# Editing a nanobody against a DUF4845 domain protein

The surface covered by this nanobody was mostly β-strand, with an adjoining loop, and mixed long polar side chains with hydrophobic ones. It belonged to a DUF4845 domain-containing protein from an Acidobacteriota bacterium.

Target sequence: MFKKLISLAIFLALAYATVNAGTVYIRYQQFKDAVRETALFAGTKSDDQLKARVMELAQRDNVPLDPEYVHIERVADRVTITASYVEMIKLLPGYERQWQFDIVTR

Starting nanobody: QVQLQESGGGLVQAGGSLRLSCAASGSLSSNNFMGWYRQAPGKQREFVAISAPYALKYAGSVKGRFTISRDNAKNTVYLQMNSLEPEDTAVYYCNVQDGLSEYWGQGTQVTVSA

Predicted complex (target, then binder):
Amino acid sequence: MFKKLISLAIFLALAYATVNAGTVYIRYQQFKDAVRETALFAGTKSDDQLKARVMELAQRDNVPLDPEYVHIERVADRVTITASYVEMIKLLPGYERQWQFDIVTR
Amino acid sequence: QVQLQESGGGLVQAGGSLRLSCAASGSLSSNNFMGWYRQAPGKQREFVAISAPYALKYAGSVKGRFTISRDNAKNTVYLQMNSLEPEDTAVYYCNVQDGLSEYWGQGTQVTVSA
């Protein structure tokens, strides 16, 4: 009896954590893909224009990005965008962990 | 084991400022998260701010008023709290995440009078 209740509680806790972490990961993947596209199709845009576009995408995708942690590098007409941010992942009710996500466009 | 020592709490009038400090003793990796949570009487502990290796994050309620910073040489994190409101009254806890490990300070009381 009690063993089955404990097993259900563990399953529900894992399901809760998986849904919350999955949601954060999907947002990360969507934002990463959009930033990668921004870098690939940068054209003649200035660093300020690219940074503004990255911040617009972060707002669209509900990514908590600070402009200070967005960097644009240009080497031989190739644009690399680096962005870093932190998300809170709720693993249990009342228990969360902070995770840093890093995007480096190749 | 890592131990955390908070300081800088106290009583302040609304509109005032306080600066909290938290020094970590012991061994931490170079990729740790240091930050602050708070708990008001009768409420659940809530996130305030965190300094990750390459990013910062603030709770919406404190953004623009509080500033987190750190001194990696001293393993110390700071929270500058400006434009304090009575709603900021709470016990402020230092928190450190180092890999799978998590450490908490004993807390420092911040009281903001109207």

Every structure here was modelled, and every binding outcome was predicted rather than measured. Numbering is sequential along each chain, not by an antibody scheme.

At the start, the binder's three recognition loops (CDR1 to CDR3) and part of its framework lay across target strand residues S84 to M88 and R97 to Q100, with CDR2 reaching target loop residue Y69. Each round edited the baseline, the best binder so far.

## Round 1: A to N at position 52, S to K at 101

Binder A52, in CDR2, rested against target Q100, while S101, in CDR3, grazed target R97. The edits appeared highly detrimental to predicted binding and were dropped. No reliable pose emerged to show which was responsible.

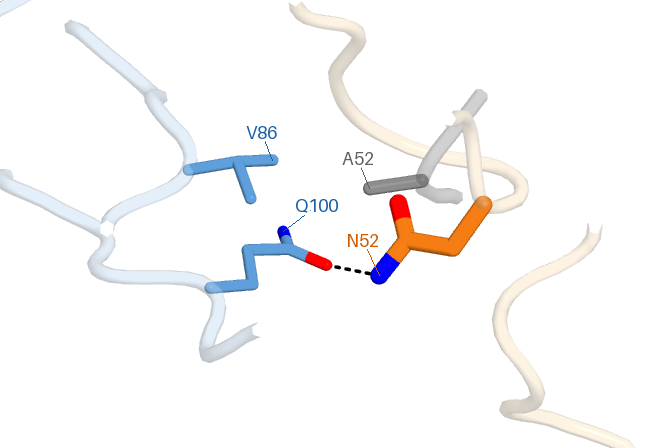
A to N at position 52, with the old side chain gray, the new one orange, and target V86 and Q100 blue. These views use one predicted model apiece and draw its polar contacts as dashes; a bond that most other predictions lack is treated as absent in the text.

## Round 2: F to K at position 33, K to R at 57

Binder F33, in CDR1, spanned target V86, Q98, W99 and Q100, and binder K57 also met V86. Predicted binding went down sharply, so neither edit stayed. The variant could not be placed confidently, perhaps because it had lost a broad aromatic face.

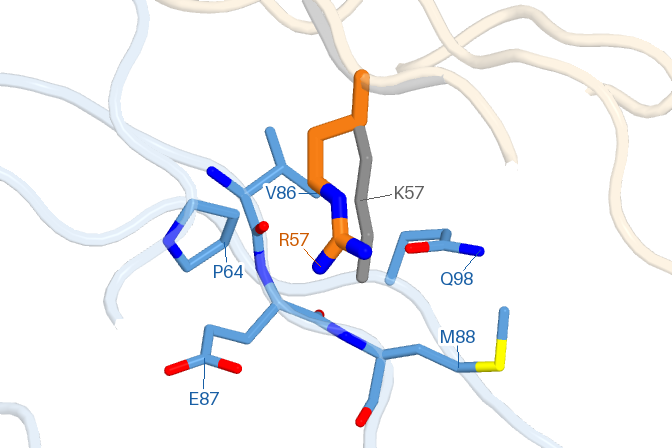
K to R at position 57, overlaid on the earlier pose, with target P64, V86, E87, M88 and Q98.

## Round 3: Y to G at position 54, L to Y at 100

Binder Y54 lay against target Q100 and made a backbone hydrogen bond to it, while binder L100 made one to target R97. Introducing these edits greatly lowered predicted binding, and the baseline stood. The pose was uncertain, though removing the ring at 54 plausibly cost packing.

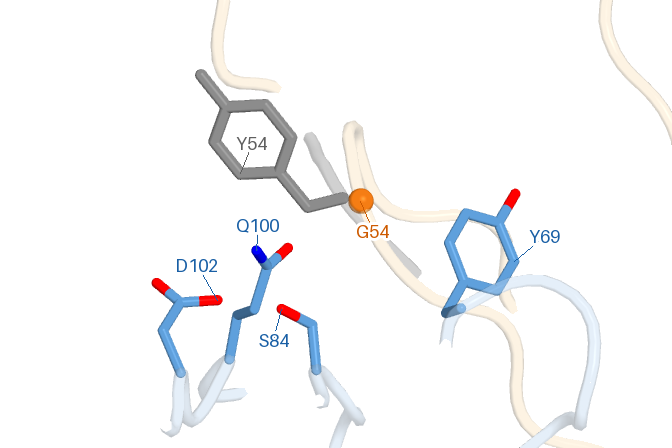
Y to G at position 54, with target Y69, S84, Q100 and D102.

## Round 4: L to Y at position 56, S to D at 101

Binder L56 leaned on target Y69, and binder S101 brushed target R97. The edits yielded a binder expected to grip far less firmly, and were discarded. Without a dependable pose, the cause remained unclear.

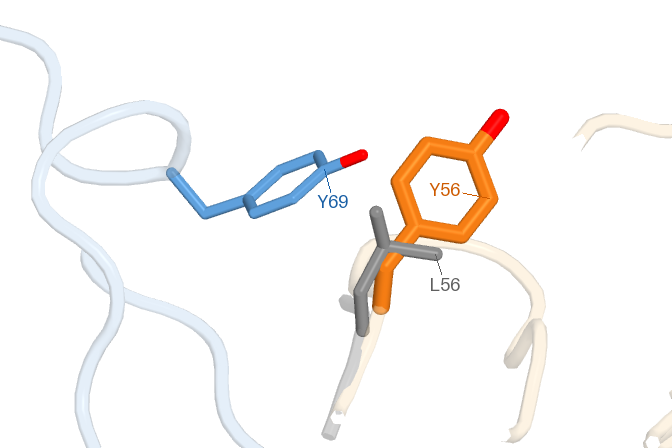
L to Y at position 56, with target Y69.

## Round 5: I to F at position 50, L to F at 100

Binder I50 sat against target Q98, and the binder's L100 backbone bonded to target R97. The predicted change in binding was a decrease, so neither was kept. No convincing complex formed, and crowding by either new ring was only a guess.

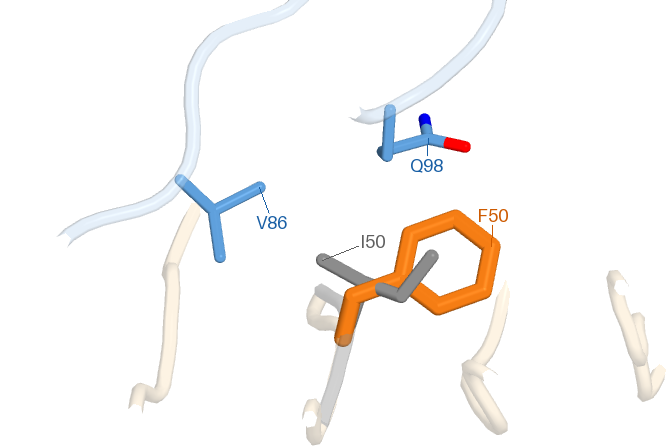
I to F at position 50, with target V86 and Q98.

## Round 6: F to P at position 33, A to V at 55

Binder F33 covered target V86 and Q98 to Q100, while binder A55 nestled against target S84 and Y85. The pair appeared very damaging to predicted binding and was rejected. The pose was unresolved; proline may have distorted CDR1, or valine crowded the strand.

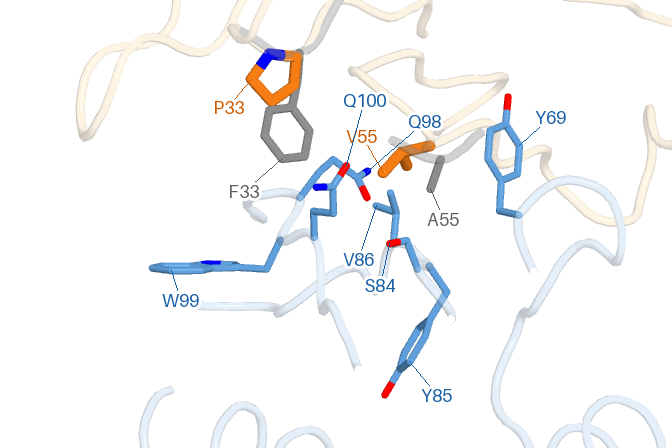
F to P at position 33 and A to V at 55, overlaid on the earlier pose, with target Y69, S84 to V86 and Q98 to Q100.

## Round 7: Y to W at position 54

Binder Y54 held target Q100 through packing and a backbone hydrogen bond. Computed binding went down steeply, so tyrosine stayed. No trustworthy pose remained, suggesting that tryptophan's double ring was too bulky here.

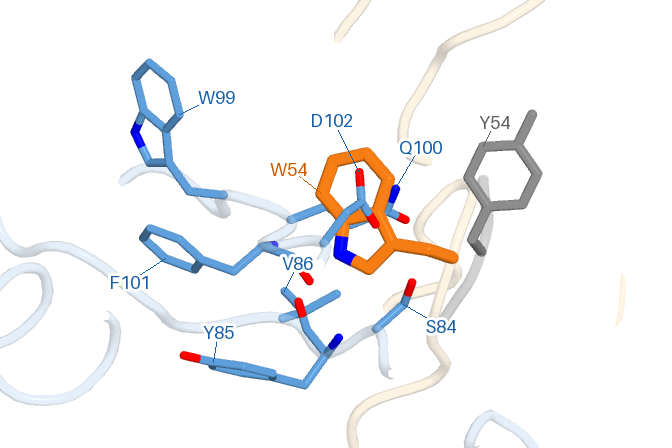
Y to W at position 54, overlaid on the earlier pose, with target S84 to V86 and W99 to D102.

## Round 8: Y to H at position 54, E to D at 102

Binder Y54 lay on target Q100, bonding only through its backbone, and binder E102 skimmed target Y95 and E96. Introducing the pair raised predicted binding, making it the baseline.

H54 kept those contacts and added a side-chain hydrogen bond to target Q100. Binder D102 only grazed target Y95 and R97, and binder L100 lost its bond to R97. Histidine's compact ring can donate or accept hydrogen bonds, which plausibly suited glutamine, but neither edit was tested alone.

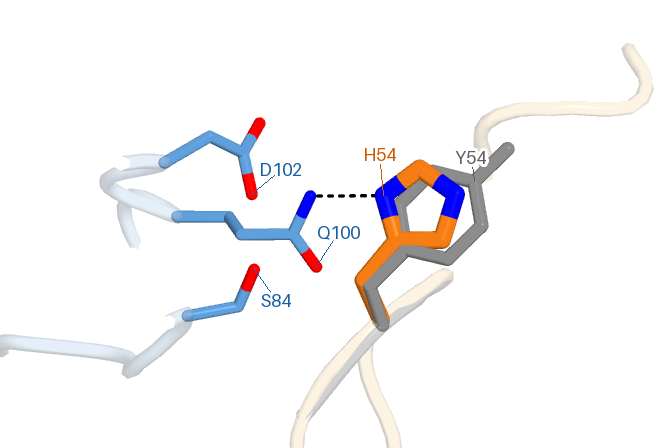
Y to H at position 54, with target S84, Q100 and D102.

## Round 9: L to P at position 56, L to F at 100

Binder L56 contacted target Y69, while binder L100 now scarcely reached target R97. The resulting binder was predicted to grip much less firmly and was set aside. Its pose was unreliable, possibly because proline restricted the CDR2 backbone.

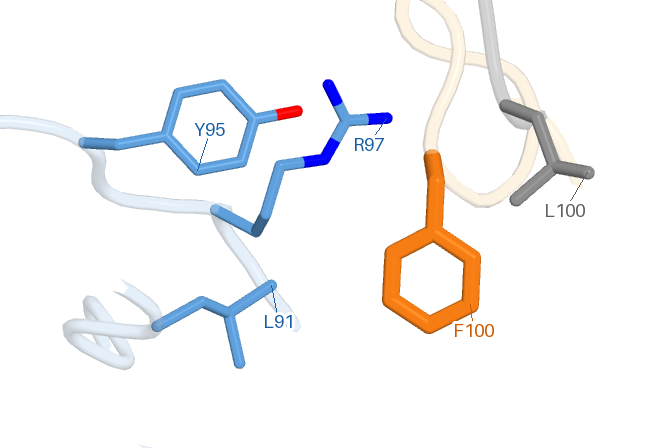
L to F at position 100, with target L91, Y95 and R97.

## Round 10: L to V at position 100

Binder L100 had only glancing contact with target R97. The predicted change in binding was essentially none, so leucine stayed. Valine restored the backbone hydrogen bond to R97, suggesting that this bond counted for little.

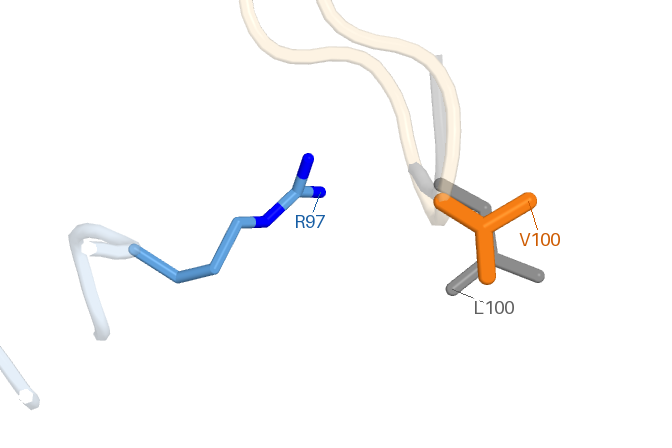
L to V at position 100, with target R97.

## Round 11: L to G at position 56

Binder L56 rested its side chain on target Y69. The edit appeared beneficial to predicted binding and joined the baseline.

G56 made a backbone hydrogen bond to Y69, binder A55 gained packing on that tyrosine, and binder H54 gained a hydrogen bond to target D102. Glycine's flexibility probably let CDR2 settle closer.

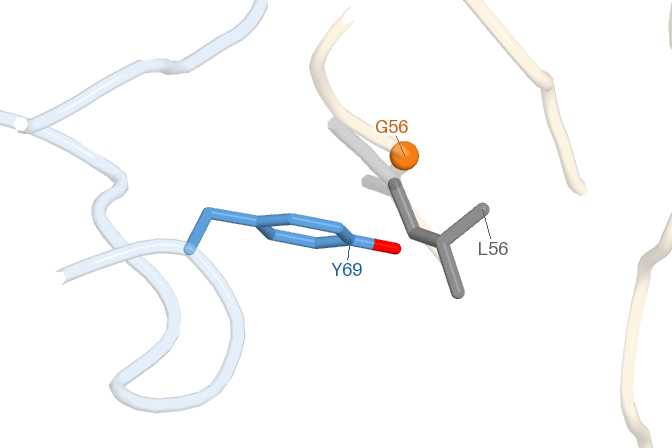
L to G at position 56, with target Y69.

## Round 12: G to N at position 56, S to F at 101

Binder G56 bonded to target Y69 through its backbone, and binder S101 brushed target R97. Predicted binding went up, and both edits were carried forward.

N56 kept the backbone bond and added packing and a side-chain hydrogen bond to Y69, while F101 still only brushed R97. Asparagine tolerates some backbone shapes typical of glycine, so it may have preserved the loop while adding contacts. Its contribution was not isolated, however.

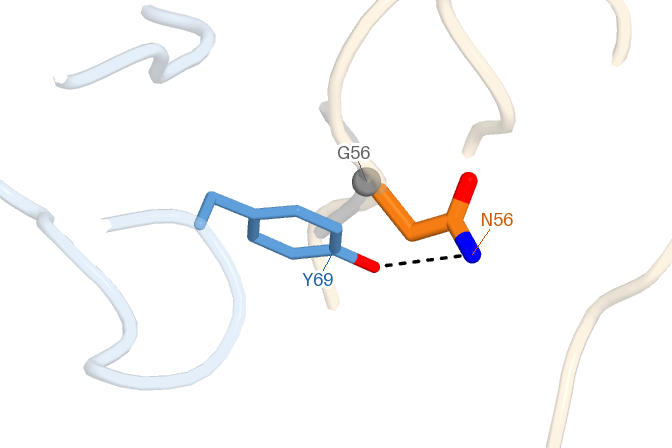
G to N at position 56, with target Y69.

## Round 13: A to I at position 52

Binder A52 set its methyl group against target Q100. Introducing isoleucine lowered predicted binding drastically, so alanine remained. The variant had no credible pose, probably because there was little room for a branched side chain.

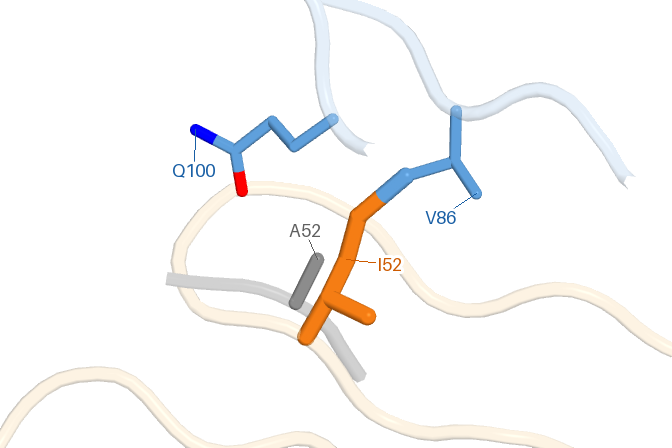
A to I at position 52, with target V86 and Q100.

## Round 14: P to K at position 53, H to L at 54

Binder P53 touched target Q100, while H54 packed against and hydrogen-bonded to target Q100 and D102. The edits yielded a binder expected to grip less firmly, and were dropped.

Both new residues made backbone bonds to Q100, and L54 still packed there, but histidine's side-chain bonds and D102 contact vanished. That loss, or the loss of proline's rigidity, could explain the decline.

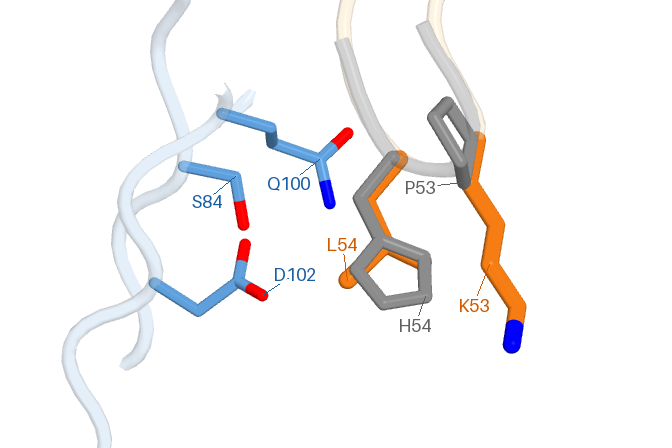
P to K at position 53 and H to L at 54, with target S84, Q100 and D102.

## Round 15: A to T at position 52

Binder A52 abutted target Q100. The computed change in binding was a decrease, leaving the baseline unchanged.

T52 packed against target V86 and Q100 and hydrogen-bonded to the latter. However, Q100 lost its packing with binder P53 and its bond to the binder's A55 backbone. The extra bulk apparently displaced its neighbours.

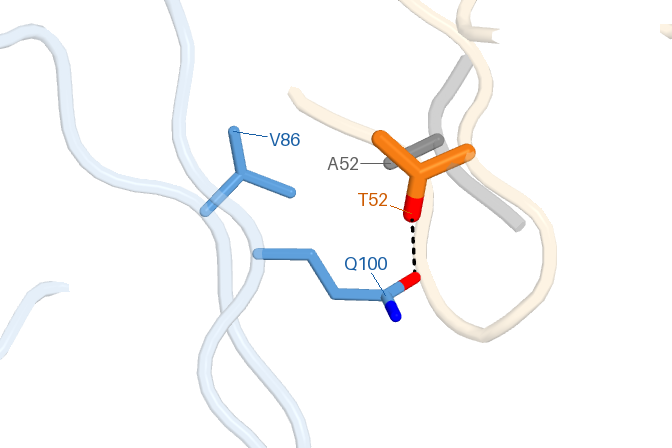
A to T at position 52, with target V86 and Q100.

## Round 16: I to N at position 50, L to K at 100

Binder I50 pressed on target Q98, and binder L100 skimmed target Y95 and R97. The pair appeared detrimental to predicted binding and was not kept.

N50 retained the packing and hydrogen-bonded to Q98, but binder Y37 lost its own bond there, perhaps a poor exchange. K100 merely grazed R97. New packing of binder F33 on target V86 and binder K57 on target M88 did not compensate.

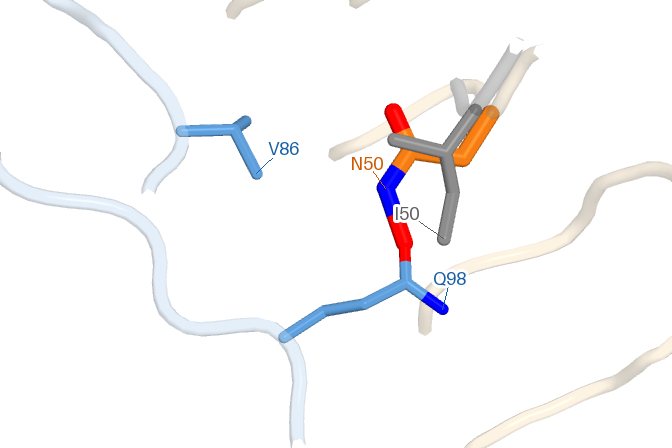
I to N at position 50, with target V86 and Q98.

## Round 17: F to A at position 33, L to I at 100

Binder F33 covered target Q98, W99 and Q100, while binder L100 lightly touched target Y95 and R97. Predicted binding went down, and the baseline held.

A33 reached only Q98 and I100 grazed R97, although binder K57 gained packing on target M88. Losing the ring was a plausible cause, but was not tested alone.

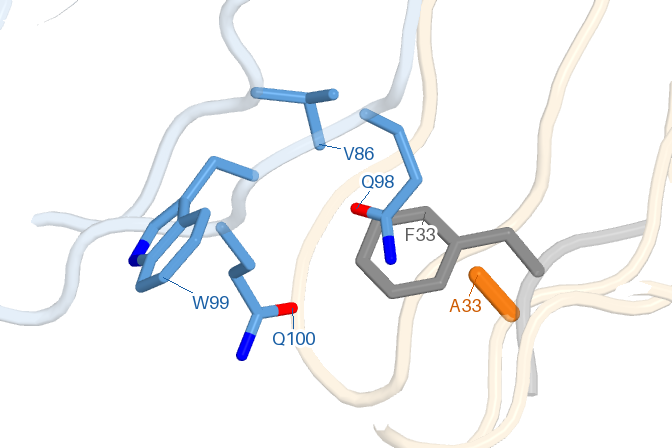
F to A at position 33, with target V86, Q98, W99 and Q100.

## The final design and what the target favors

The best design came from round 12 and carried Y to H at position 54, L to N at 56, S to F at 101 and E to D at 102. Its predicted binding was far better than at the start, with moderate confidence in the interface.

Final nanobody: QVQLQESGGGLVQAGGSLRLSCAASGSLSSNNFMGWYRQAPGKQREFVAISAPHANKYAGSVKGRFTISRDNAKNTVYLQMNSLEPEDTAVYYCNVQDGLFDYWGQGTQVTVSA

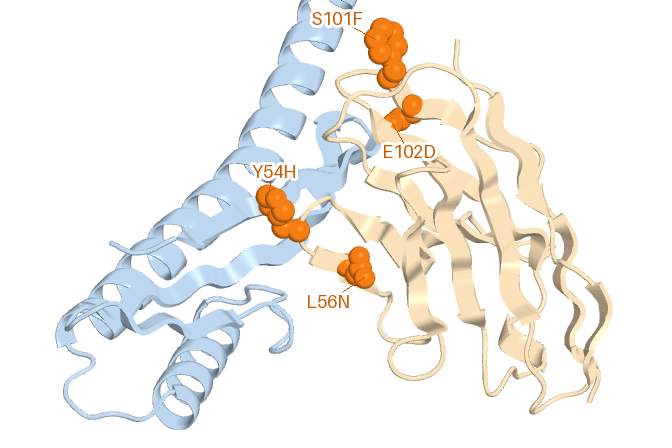
The final complex, with the target pale blue, the binder pale orange and side chains that differ from the start as orange spheres.

The predictions favored a close-fitting CDR2: alanine at 52, a compact polar ring at 54 for target Q100 and D102, and glycine or asparagine at 56 to bond with target Y69. They also favored keeping the binder's aromatic F33 and aliphatic I50 against target Q98, although both were edited only in pairs. Binder Y37, F47, Q97 and G99 supported the interface but were never varied, while binder positions 100 to 102 stayed peripheral.

The predictions argued against larger side chains at 52, tryptophan at 54 and, less certainly, proline at 33 or 56. They also disfavored new hydrogen bonds that came at the cost of a neighbour's existing contacts.